# Designing a minibinder for a basic patch on a YlxR family protein

A surface crowded with arginine and lysine poses a chemical problem. Each side chain ends in a positive charge that can pair with a carboxylate, but its hydrocarbon stem can also pack against nonpolar groups. A binder has to divide its surface between these two kinds of contact.

The target was a YlxR family protein from Nesterenkonia: MVPIRTCVGCRSQTEQDSAVRFVLDGDQVVLDAERKRPGRGAWLHRSRQCFETALKRRSFNRAFRKPVDTAQLAFEDFERLTTAKKAGWKEMNTR

The starting minibinder had 89 residues: SREYRNMLIELIKEYIEFIDKAKTKKEVVDDLEDIVDTAKETGDRRLTRRIKRKVNRAKRRFRRTGDLEQLKRDAKRIARIVLNFLENN

Backbone model:
């Protein structure tokens, strides 16, 4: 059974595998693409809308219960990591 | 903590500014949801229930009237309840 997480962007629930985990490194919000970093996690759907909503509404501040730094987060990095992981298994399957 | 409460105060003030600038029902409802979430972060269950009830009432009034400016006034009133709680507790 896959854990269920609440997206901090849209507040809807999603399966963990369909979401991306973020954690703190000091005050900086960083991607945790492999879900191996310790600490409190925040989760987003794999969508531009949820990513942009979370930034606009400062959802990470509430999720981590303090002011946090999101300046280094870019949707392109978020999307690329997700896409590269899925594309990798598909490319191997064609061989 | 005092820093955490100060952060919530600043968030509520920002939501009031967003409500003032809002041009659509969706924008105001998004601000109302952030206000509810901020009330939850106070840890006070009575406040949170009060805020949720007021948000639902404001949404029902808007469904009946279509009056966006009234929805914005209701939303700001609700935000100020949370702000006052944070500043006095």
């Amino acid at each position: 059974m896959v854990p269920i997480r609440t997206c901090v962007g849209c507040r809807s629930q999603t399966e963990q595998d369909s979401a991306v985990r973020f954690v703190l490194d000091g005050d900086q919000v960083v991607l945790d693409a492999e879900r191996k970093r310790p600490g409190r996690g925040a989760w987003l759907h794999r969508s531009r809308q949820c990513f942009e909503t979370a930034l606009k509404r400062r959802s990470f501040n509430r999720a981590f219960r303090k002011p946090v730094d999101t300046a280094q987060l870019a949707f392109e990095d978020f999307e690329r990591l997700t896409t590269a992981k899925k594309a990798g298994w598909k490319e191997m399957n064609t061989r | 903590s005092r820093e955490y409460r100060n952060m919530l105060i600043e968030l509520i003030k920002e939501y009031i500014e967003f409500i003032d600038k809002a041009k659509t029902k969706k924008e105001v409802v998004d601000d109302l949801e952030d206000i509810v979430d901020t009330a939850k972060e106070t840890g006070d269950r009575r406040l949170t229930r009060r805020i949720k009830r007021k948000v639902n009432r404001a949404k029902r009034r808007f469904r009946r009237t279509g009056d966006l400016e009234q929805l914005k006034r209701d939303a700001k009133r609700i935000a100020r309840i949370v702000l006052n709680f944070l500043e006095n507790n």

All structures and outcomes here were computed, and none was tested experimentally.

The target presented R11 on a strand, K56, R57, N61 and R62 in helices, and R58, R65, K66 and P67 in loops. Binder helix 1 supplied mostly packing, and helix 2 mostly salt bridges. Each round altered the incumbent, the best design up to that point.

## The acidic face of helix 2

In round 1, when it came to D34V/D37E, predicted binding got worse. Binder D34 had formed salt bridges with target R11, R57 and R62, and D37 with R11 and R62. Valine removed a central charge while glutamate lengthened its neighbor, plausibly disturbing this network, although no reliable pose emerged.

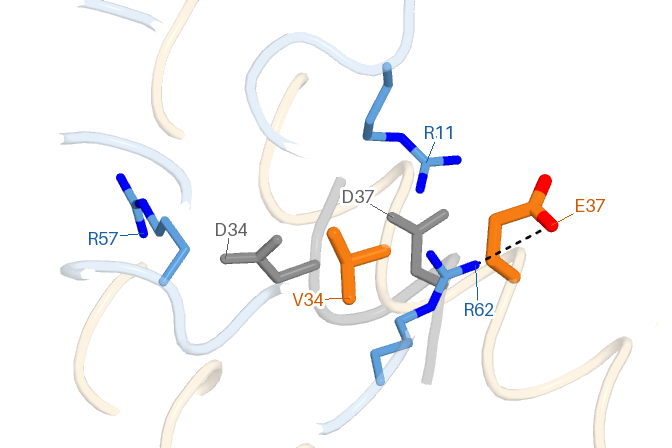
D34V and D37E near target R11, R57 and R62, with old side chains in gray, new ones in orange and target residues in blue. Only one of the repeated predictions is pictured each time, with dashes for its possible hydrogen bonds; some don't hold up in repeat predictions, and the text doesn't count them.

Round 2, D30H/T38R, gave what was predicted to be a far worse binder. Binder D30 had paired with target R57, and T38 had grazed R62. The variant could not be placed confidently, but trading an acid for histidine and adding a cation probably suited this basic patch poorly.

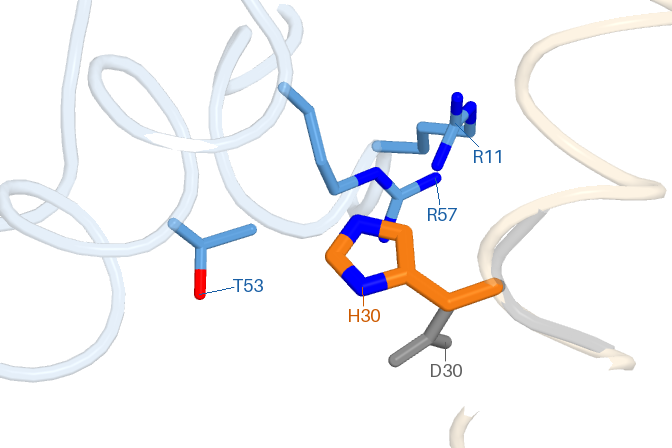
D30H overlaid on the earlier pose, near target R11, T53 and R57.

## The two helices along the site

The E14M/D30E variant of round 3 showed better predicted binding and became the incumbent. On helix 1, E14 had packed and formed a salt bridge with target R58, whereas methionine packed against both R57 and R58. On helix 2, E30 only brushed R11 and R57, giving up the bridge to R57. Broader nonpolar contact may have outweighed the lost ion pairs, though neither substitution was tested alone.

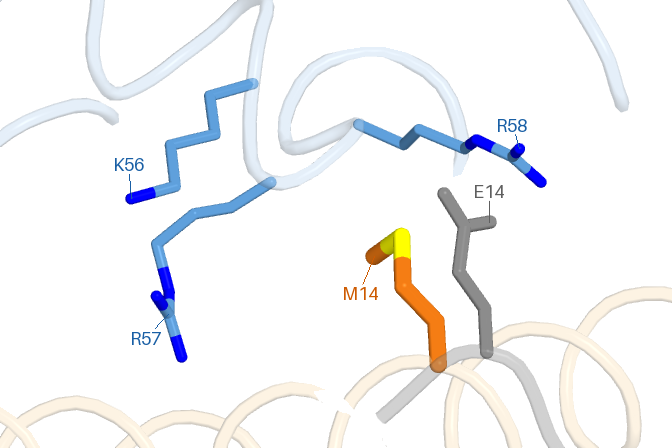
E14M beside target K56, R57 and R58.

In round 4, the predicted effect of Y4K/F18D on binding was strongly unfavorable. These helix 1 rings had lain against the target, Y4 on R65 and F18 on K56 and R57. No dependable pose remained, suggesting that charged groups were poor replacements for aromatic packing at one or both positions.

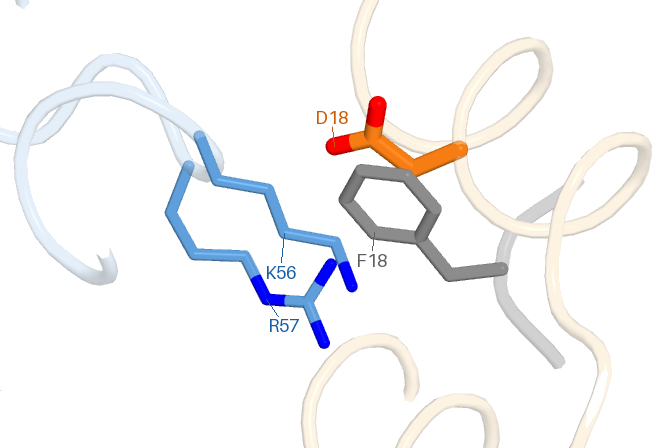
F18D beside target K56 and R57.

With M7Q/D31Q in round 5, predicted binding got much worse. Binder M7, on helix 1, had packed against target N61, R65, K66 and P67, while D31, on helix 2, had paired with R57. The variant's placement was uncertain, and either the long polar side chain at 7 or the missing charge at 31 could have been responsible.

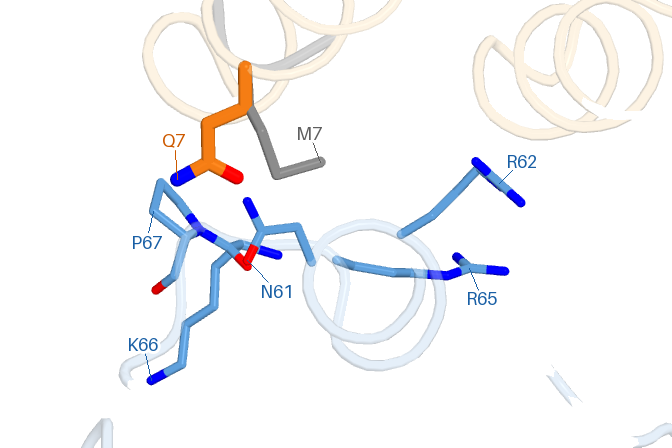
M7Q overlaid on the earlier pose, near target N61, R62, R65, K66 and P67.

Round 6, M7L/F18Y, was predicted to be a worse binder. Leucine kept target N61 and K66 but lost R65 and P67. Tyrosine preserved the packing of binder F18 and added a hydrogen bond to the target's K56 backbone, while binder D37 stopped packing on R62. The new bond apparently did not offset the other changes.

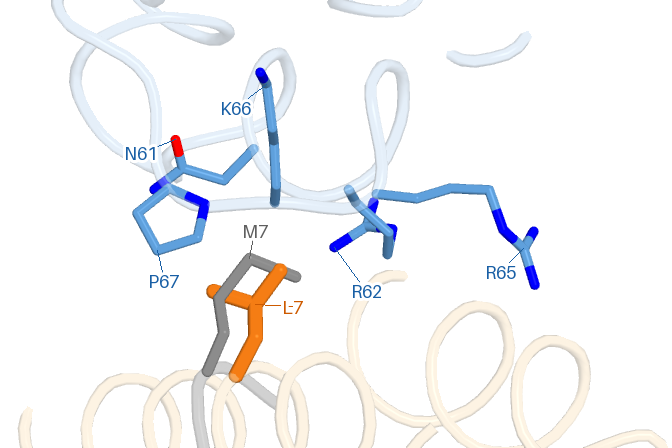
M7L among target N61, R62, R65, K66 and P67.

The Y15F/D31E variant of round 7 showed far poorer predicted binding and had no convincing pose. Both substitutions looked conservative. However, phenylalanine lacked the hydroxyl with which Y15, on helix 1, had bonded to target R62, and the longer glutamate may have misplaced the charge that had met R57.

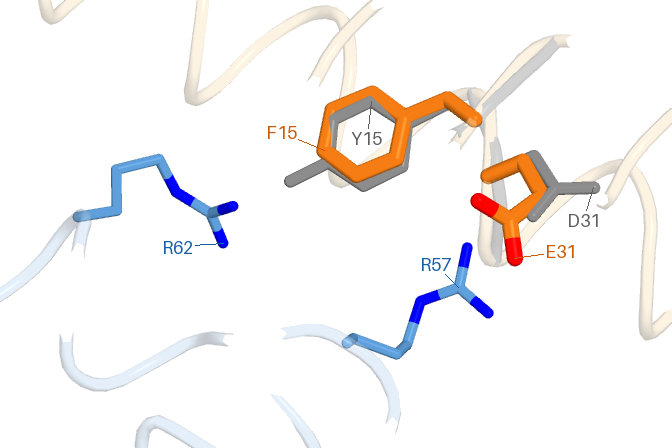
D31E and Y15F overlaid on the earlier pose, near target R57 and R62.

In round 8, the computed effect of M7Y/T38E was strongly unfavorable for binding, leaving the pose unresolved. A rigid ring may not have fitted where methionine had lain against target N61 and the R65–P67 loop. Binder position 38, beside target R62, had now taken either charge in an unsuccessful pair, so size may have mattered there too.

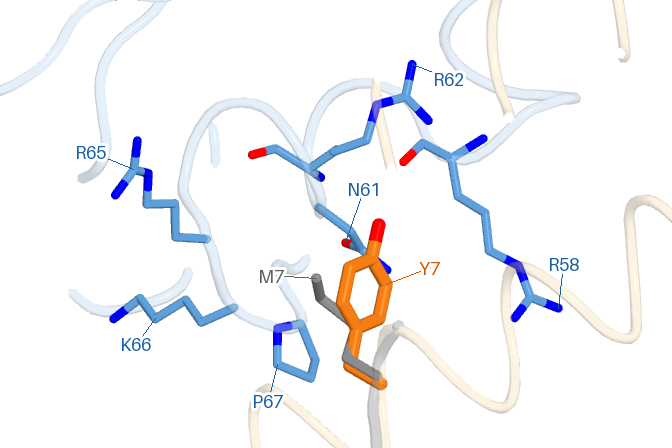
M7Y overlaid on the earlier pose, near target R58, N61, R62, R65, K66 and P67.

When it came to D31F/D34F in round 9, predicted binding fell sharply. Both aspartates had paired with target R57, and D34 had also reached R11 and R62. Aromatic rings can stack on arginine, but here they replaced compact charges with bulk, and no trustworthy complex was found.

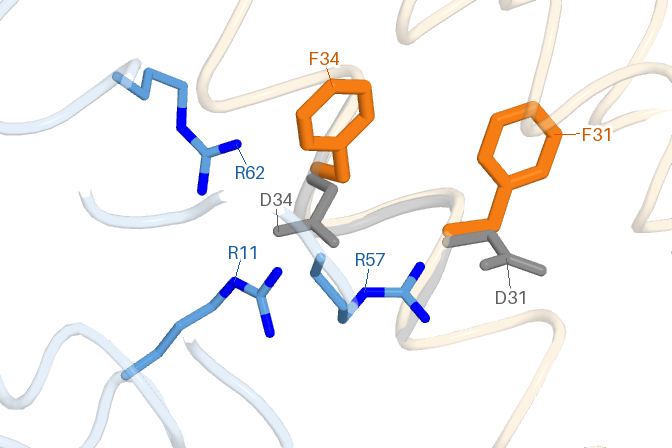
D31F and D34F overlaid on the earlier pose, near target R11, R57 and R62.

## Around the target's R62 and R65

Round 10, Y4F/E41D, gave a better binder by prediction, and it became the incumbent. Phenylalanine packed on target R65 as tyrosine had, so the hydroxyl seemed dispensable. On helix 2, E41 had packed on R62 and paired with R65, while the shorter D41 paired with R62 instead. Binder D37 lost its own bridge to R62, so this rearranged the ion pairs, and the contacts did not clearly explain the gain.

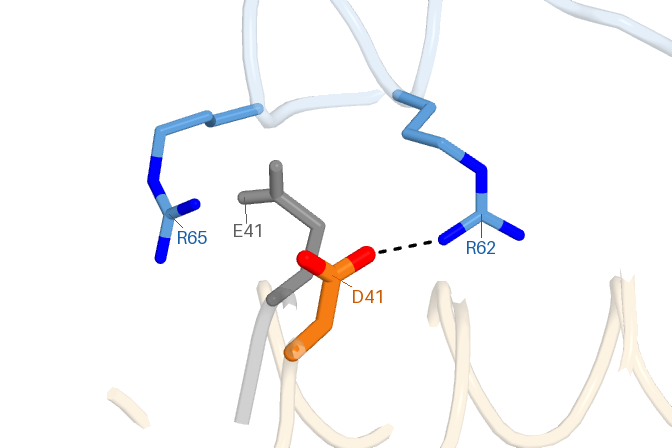
E41D beside target R62 and R65.

The E33A/D41S variant of round 11 showed much poorer predicted binding. On helix 2, alanine only packed on target R11 where E33 had formed a salt bridge, and serine gave up the R62 bridge, merely grazing R62 and R65. Helix 1 also loosened, as binder E3, M7 and F18 lost packing on target P67, R65 and K56, respectively. Removing both acids may have unsettled the whole interface.

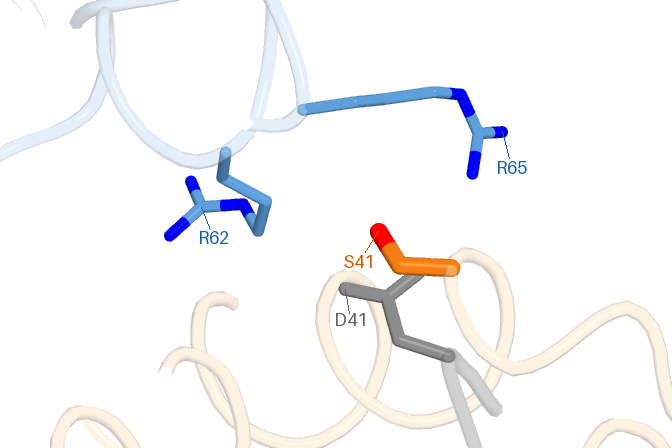
D41S beside target R62 and R65.

In round 12, F4H/E33Y was predicted to be unfavorable for binding. Histidine still packed on target R65, though with a smaller, more polar ring. Tyrosine packed on target R11 but could not replace the salt bridge of binder E33, the clearest change in the contacts.

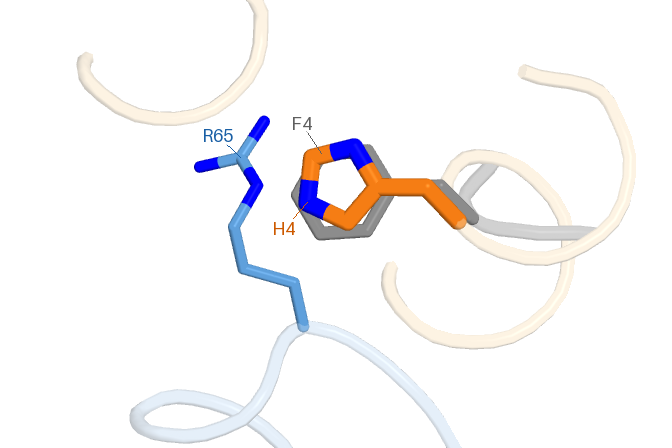
F4H against target R65.

## From the target's R57 and R58 to its R11

With L11W/D37W in round 13, predicted binding got far worse. Binder L11, on helix 1, had packed on target R58, while D37 had paired with target R11 and packed on R62. Two bulky indoles may have crowded the interface, though no firm pose was available to confirm it.

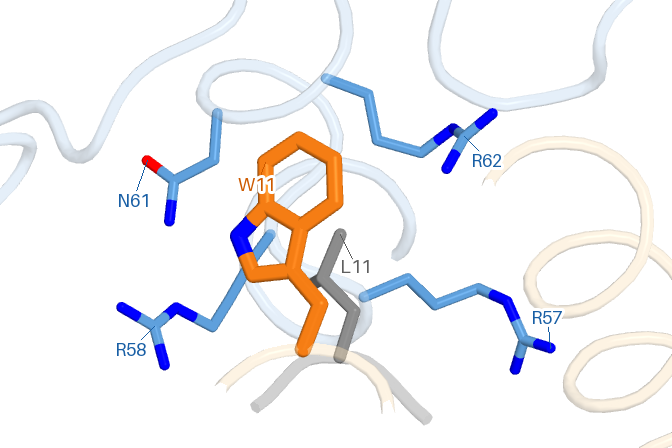
L11W near target R57, R58, N61 and R62.

Round 14, E30D/D31I, was modelled as a worse binder. In the current incumbent, both E30 and D31 formed salt bridges with target R57. The shorter aspartate and the nonpolar isoleucine made only glancing contact with it, and losing both bridges probably explained the decline.

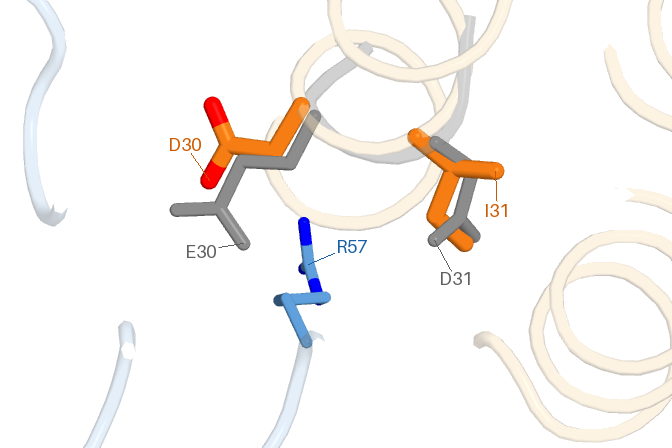
E30D and D31I beside target R57.

The F4W/D31N variant of round 15 showed poorer predicted binding. Tryptophan retained the packing on target R65 without gaining a partner. Asparagine reduced the R57 salt bridge to a hydrogen bond, and binder D37 lost its packing on R62. Aspartate's shape without its charge may not have been enough.

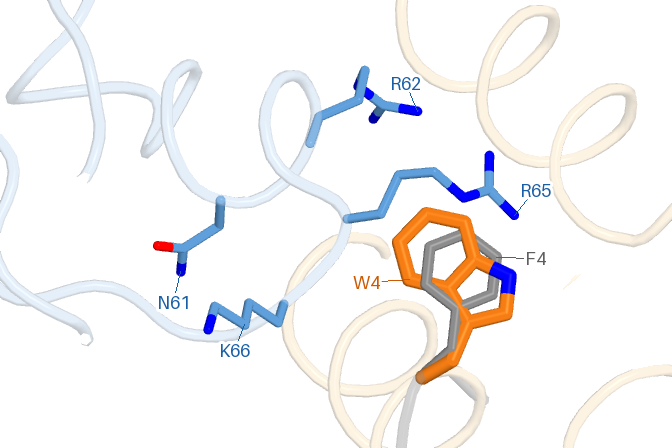
F4W near target N61, R62, R65 and K66.

In round 16, the predicted effect of M7T/D37R was favorable for binding, making it the incumbent. The compact threonine kept target N61, R65 and K66 but released P67. Binder R37 packed on target R11 and R62, despite bringing like charge close to R11, and binder E33 and D34 lost their bridges to R11. Meanwhile, binder E3 shifted from P67 to K66, and L11 gained R62. Improved packing may have outweighed the electrostatic cost, but neither substitution could be credited alone.

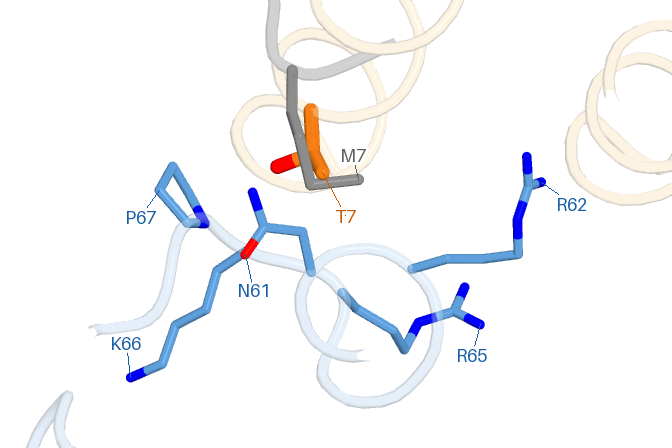
M7T among target N61, R62, R65, K66 and P67.

## What the site asked of a binder

That last incumbent was the best overall, combining Y4F/M7T/E14M/D30E/D37R/E41D, with a confidently modelled interface and far better predicted binding than the start.

Its sequence was: SREFRNTLIELIKMYIEFIDKAKTKKEVVEDLEDIVRTAKDTGDRRLTRRIKRKVNRAKRRFRRTGDLEQLKRDAKRIARIVLNFLENN

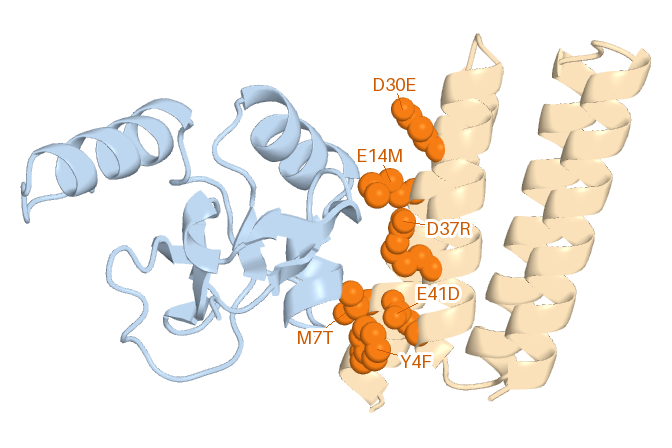
The final complex, with the target in pale blue, the binder in pale orange and side chains that differ from the start as orange spheres.

Because substitutions came in pairs, preferences at single positions remained inferences. On binder helix 1, the predictions favored packing against the target's long side chains: phenylalanine at 4 on R65, compact threonine at 7 by N61, R65 and K66, leucine at 11 on R58 and R62, methionine at 14 on R57 and R58, and phenylalanine at 18 on K56 and R57. Tyrosine at 15 supplied a hydrogen bond to R62.

On helix 2, they favored aspartates at 31 and 34 for target R57, and aspartate at 41 with a small hydrogen-bonding threonine at 38 for R62. Glutamates stayed at 30 and 33, though without final salt bridges. Position 37 accepted arginine, so charge complementarity was not required everywhere.

The predictions argued against replacing binder D31 or D34, neutralizing D41, charging positions 4, 18 or 38, and forcing large rings into 7, 11 or 37.